The starting design was a nanobody of 112 residues, set against a bacterial UspA domain-containing protein.

Target sequence: MERILVALDPGKTSIWTVVHGLNLARRIRARVHILVVSAPQGAGGAERRLREDLKEEIEALVEEARSEHISVDLYVAFGPYDEEVVKFIKDNKITLLVLGVPLPDTGSSSGKFFDFIEKIRRRVDCRIEIVNEKGVKITSKRSE

Starting nanobody: EVQLVESGGGLVQAGGSLRLSCVASGISIRVNLMAWYRQPPGNERDWVATIYLRLTSYADSVKGRFTVSRDNAKNTLYLQMNSLEPEDTATYYCWDDLTEIWGQGTLVTVSS

Predicted complex (target, then binder):
């Protein structure tokens, strides 16, 4: 059984990453795990608002997905994004990771994003799908 | 058995408007991730807009001018195109992500 993880960083990852994961789950009849990774508890009100706004949007999508018989659950973790995602993959035996490229003008570098993908490939054995900030799948073709 | 059929293309002057339709058969599109793409003459197919439930997303070049929508009762996807520019000239295609099926396309020509 495929186990999809959709991983989000509030304020940096597009909601369209979730949409892609849910639609993929219909195609392959997979279970979906949505993980929002937030700054450590006790962070300022701006971070809390970003997290809560994102959760609210995701909860609306999850409600609709469940009405269409998609197995999906929402999780929140607090800590460094890279480490929380890797931990979740291992703990939940994730087979497919869905990632969104960082939103424009968030200060995120594409180098950091690709470094994270390389970390995933070295530490866990799961497939990766990448979507852009508008929900368009990015082909990640490699020579092997 | 699954088909997407686009219509509504034609010749229009710059500044004008058109509404494209994509009628789906063999599937319900209510909860599908669907998109419009366009292929300008001599160029590759470019993404235009995506819709999923009440969420929409647009390419920067069309944001504010184009609106994607869906009529579930008619199982039809729409693209309302306003303030058309010559650069919008292309064949427009409807896409359903679940089935990976394209429509046949409808030609839009925008003249100066």

All structures and binding changes described here are a computer model's predictions, and none was observed in an experiment. Residues are numbered sequentially along each chain, without an antibody numbering scheme.

The nanobody sat mainly against the target's helices. Its CDR2 covered a hydrophobic patch formed by the target's I15, W16, V19 and L61, while CDR1 and CDR3 met the polar N23, R26, R27 and E68. The framework reached a target loop carrying K134 and V136. This design was the first reference, the best so far against which a new design was compared.

With L53I/T56S in CDR2, the binder was predicted to match the reference. L53 had rested against the target's L61 and E64, whereas isoleucine kept only E64. Position 56 grazed the target's W16 as either threonine or serine, and the binder's S57 picked up a contact with K134. These conservative changes seemed to rearrange the interface a little without improving it, and they were not kept.

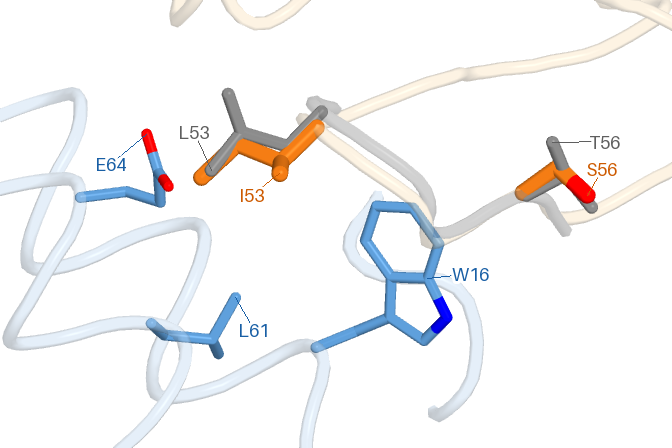
L53I/T56S near the target's W16, L61 and E64, with old side chains in gray, new ones in orange and target residues in blue. These views use one predicted model apiece and draw its polar contacts as dashes; some don't hold up in repeat predictions, and the text doesn't count them.

For V31W in CDR1, the prediction was a decline in affinity. V31 had lain against the target's E68 while its backbone hydrogen-bonded to R26. The model could not place the tryptophan design reliably, so its contacts were unknown, but a large indole may simply not fit so close to the helix.

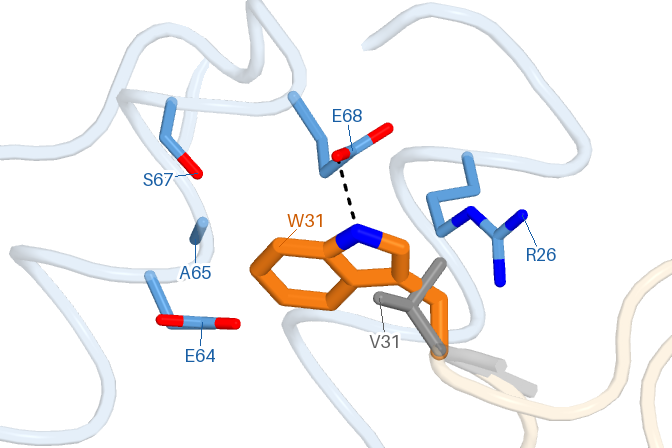
V31W with the target's R26, E64, A65, S67 and E68.

Once Y52T/R54M was applied to CDR2, predicted binding fell sharply. Y52 had spanned the target's W16, V19 and L61, while R54 only brushed A60. No dependable pose emerged. Removing an aromatic ring from the middle of the hydrophobic patch is the likelier cause, although the two changes were not tested separately.

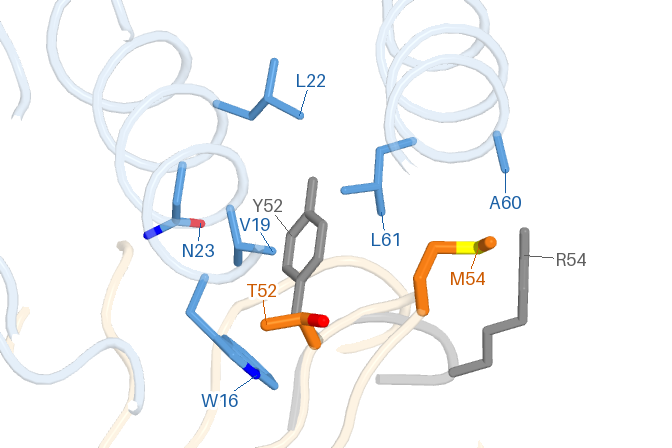
Y52T/R54M laid onto the earlier design's pose, with the target's W16, V19, L22, N23, A60 and L61.

N32Y in CDR1 came out as a likely loss of affinity. The asparagine had formed a hydrogen bond with the target's R26, a natural job for a compact amide. The new design's placement was uncertain, but tyrosine is much longer and probably could not reproduce that geometry.

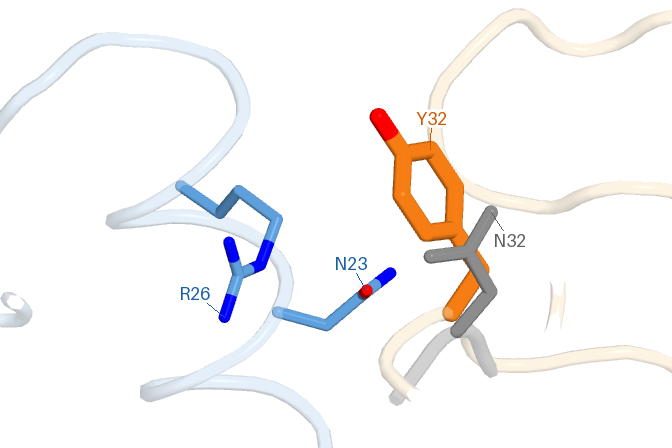
N32Y beside the target's N23 and R26.

Carrying S57D in CDR2, the binder performed about as well as the reference in the model. Aspartate kept serine's contact with the target's W16 and added a salt bridge to K134. Elsewhere, the binder's R54 paired with E64, while its W47 lost touch with V136. Exposed salt bridges often return little more than the cost of shedding water, which may be why the change brought no clear gain. It was not adopted.

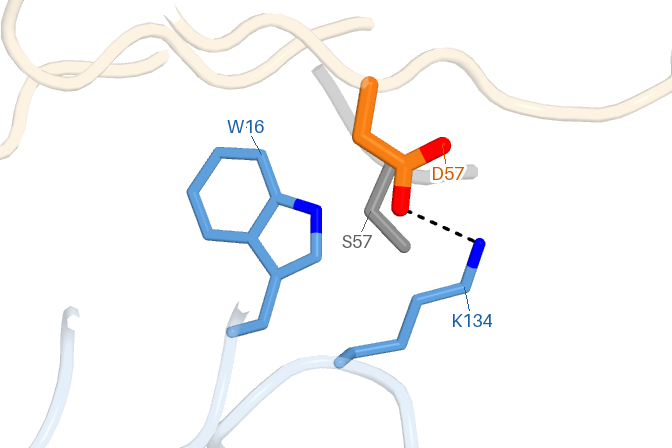
S57D with the target's W16 and K134.

The computed affinity for S57G, at the same position, was lower than the reference's. Glycine removed the side chain that had touched the target's W16, and the resulting pose was unreliable. Since serine and aspartate both served here, the position may need a small side chain to meet the ring or to steady the backbone.

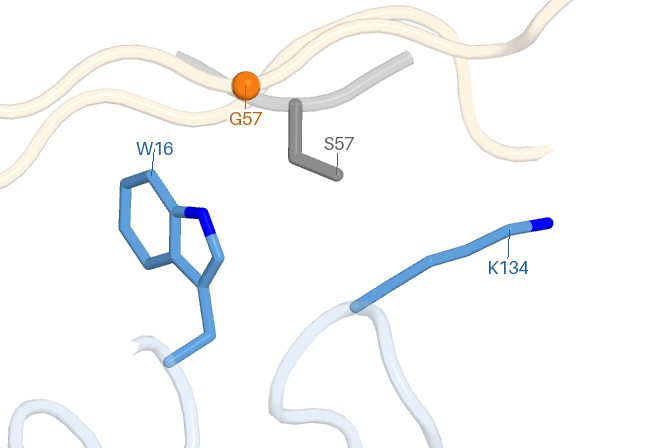
S57G with the target's W16 and K134.

With L33Y/D97S, spanning CDR1 and CDR3, binding was expected to weaken. L33 had nestled against the target's W16 and N23. D97 had hydrogen-bonded to N23 and held R27 through both a salt bridge and a backbone hydrogen bond. Tyrosine might have crowded the interface, or serine might have loosened that polar network. With two changes and no trustworthy structure, neither could be singled out.

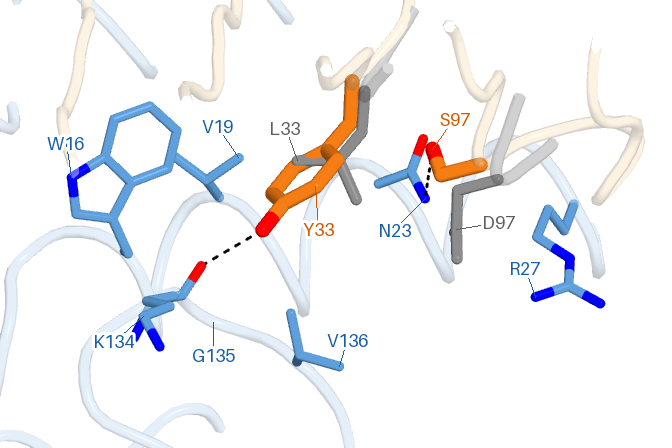
L33Y/D97S with the target's W16, V19, N23, R27, K134, G135 and V136.

L55R in CDR2 registered as a large predicted loss. The leucine had sat among the target's I15, W16 and L61, and the arginine design could not be positioned with confidence. Pushing a charged group into such nonpolar surroundings was probably costly.

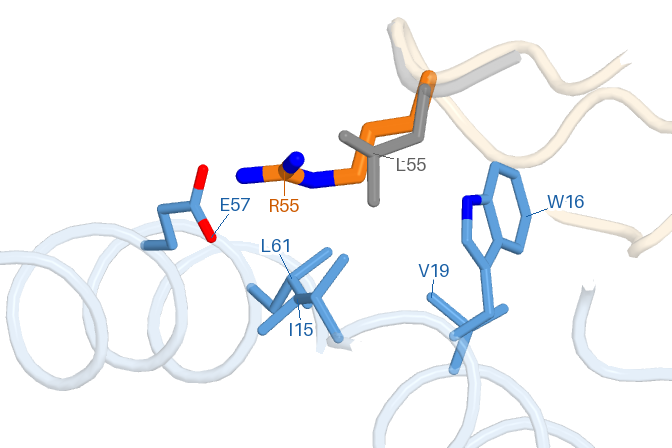
L55R with the target's I15, W16, V19, E57 and L61.

With V31S in place, the binder was modelled as level with the reference. Serine preserved the backbone hydrogen bond to the target's R26, and it both touched and hydrogen-bonded to E64 and E68. A small polar residue thus appeared as acceptable as valine beside these glutamates, but the extra bonds brought no clear benefit. The starting design remained the reference.

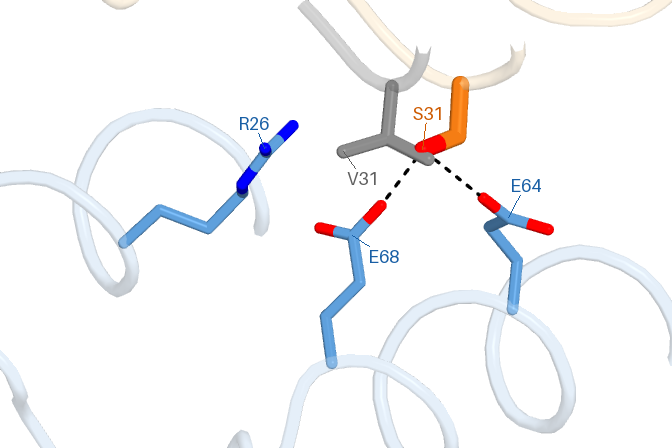
V31S with the target's R26, E64 and E68.

For E100R in CDR3, predicted affinity improved. The glutamate had scarcely reached the target's R27, whereas arginine lay against it, and the binder's L33 gained a contact with V19. Charge pairing does not explain this, because the change put two positive groups close together. Arginines can stack through their flat guanidinium groups, however, and the added contact may have outweighed the repulsion. This design became the reference.

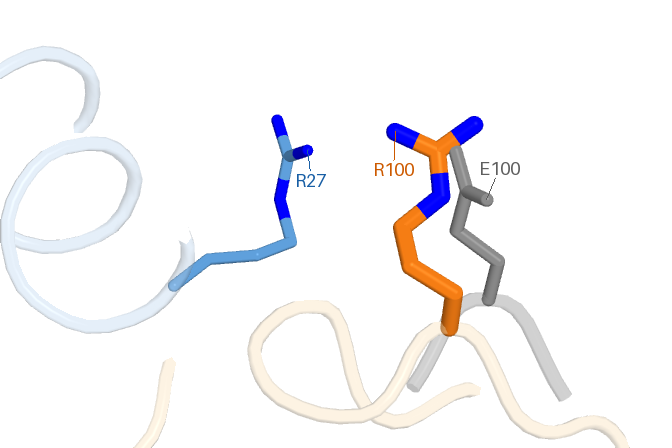
E100R beside the target's R27.

Adding L33P in CDR1 greatly reduced the expected binding. In the new reference, L33 touched the target's V19 and N23 and made a backbone hydrogen bond to N23. Proline retained only the simple contact with N23, and a new contact between the binder's V31 and E64 did not make up the difference. Proline has no backbone NH and restricts the chain's shape, either of which could have cost the hydrogen bond.

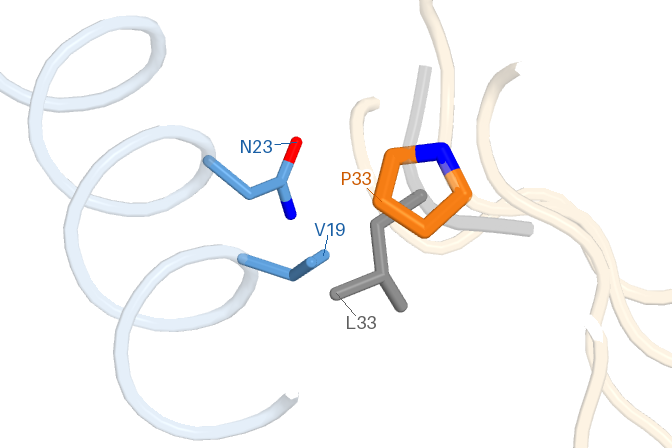
L33P with the target's V19 and N23.

Y52F in CDR2 looked neutral for predicted affinity. Phenylalanine kept the contacts with the target's W16, V19 and L61 and also reached L22, while the binder's L53 gained A65. This suggested that the ring did the work at position 52 and that the hydroxyl was dispensable. The reference kept its tyrosine.

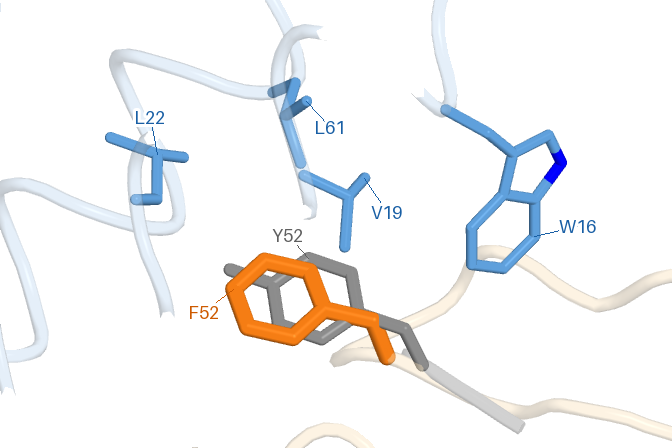
Y52F with the target's W16, V19, L22 and L61.

With V31T/D97G, in CDR1 and CDR3, the binder was predicted to outperform the reference. Threonine, close to valine in shape, kept the backbone hydrogen bond to the target's R26 and the contact with E68. D97 had hydrogen-bonded to N23, and glycine did so through its backbone, while the binder's L33 lost its contact with V19. These contacts do not readily explain the gain. Glycine may have let CDR3 settle more comfortably, but neither change was tested alone. Both joined E100R in the new reference.

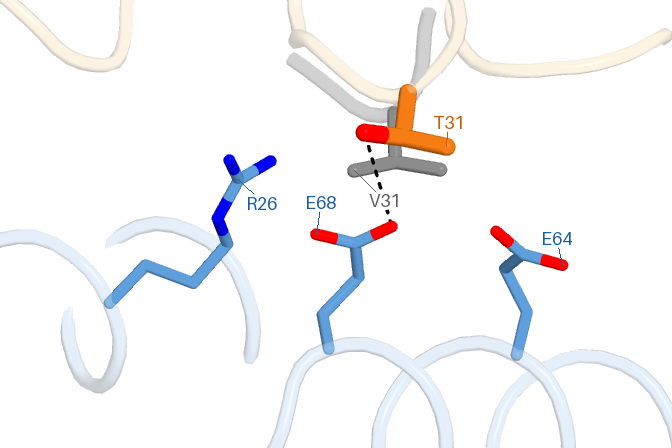
V31T with the target's R26, E64 and E68.

The computed affinity for T50F in CDR2 dropped steeply. T50 had sat directly against the target's W16, and the phenylalanine design yielded no reliable pose. Another aromatic might sound attractive next to a tryptophan, but this spot probably had room only for a small side chain.

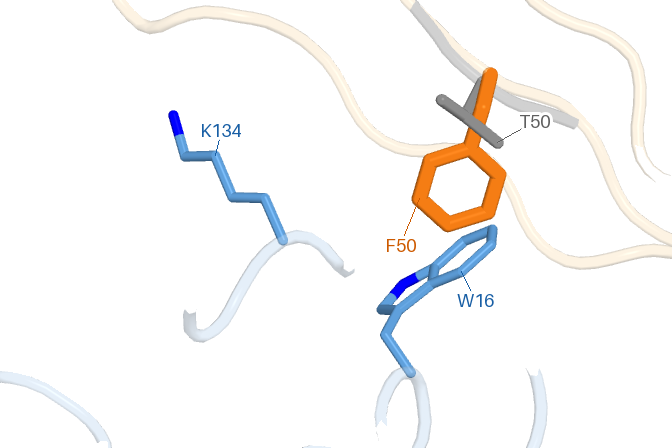
T50F laid onto the earlier design's pose, with the target's W16 and K134.

After A59P/G97R, in CDR2 and CDR3, modelled binding was much weaker. A59 had only skimmed the target's K134, while the backbone of G97 had bonded to N23. The model found no convincing placement. Proline could have distorted the strand facing K134, or arginine could have added bulk and positive charge near R27, and the pairing left the cause open.

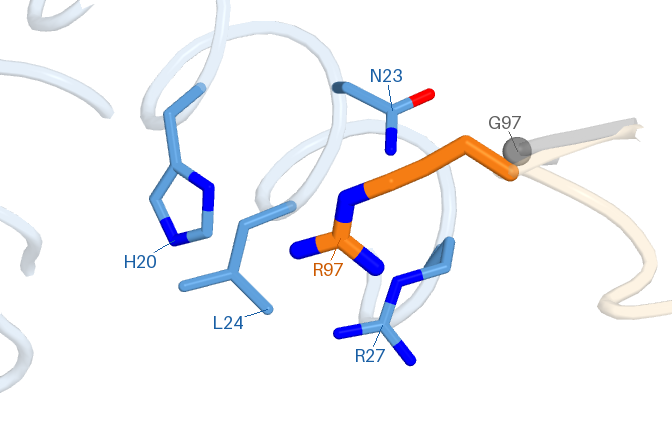
G97R laid onto the earlier design's pose, with the target's H20, N23, L24 and R27.

The best design overall was therefore V31T/D97G/E100R, which had a confidently modelled interface and was predicted to bind far better than the starting nanobody.

Final sequence: EVQLVESGGGLVQAGGSLRLSCVASGISIRTNLMAWYRQPPGNERDWVATIYLRLTSYADSVKGRFTVSRDNAKNTLYLQMNSLEPEDTATYYCWDGLTRIWGQGTLVTVSS

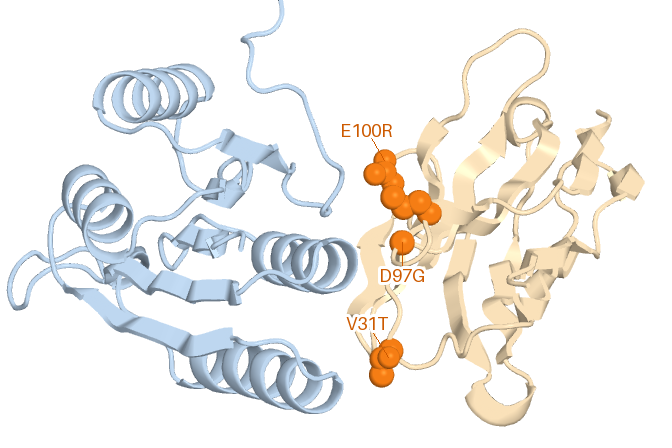
The whole final complex, with the target in pale blue, the binder in pale orange and the side chains that differ from the start as orange spheres.

For this target, the predictions favor covering the patch around W16, V19 and L61 with an aromatic ring at binder position 52 and a leucine at 55, flanked by small side chains at 50 and 57. Along the polar edge, they favor a small residue at 31 and asparagine at 32 to hold the target's R26, with leucine at 33 against N23. The binder's R30 paired with E64 and E68, and its framework W47 and D60 held the K134 loop, though none of these binder positions was varied. In CDR3, the preferred arrangement was arginine at 100 against the target's R27 and glycine at 97, the latter supported only in combination with T31.

The predictions argue against large aromatics at 31, 32 or 50, arginine at 55, proline at 33 and glycine at 57. Extra hydrogen bonds and salt bridges did not by themselves improve a design, so side chain size and fit appear to be the better guide on this surface.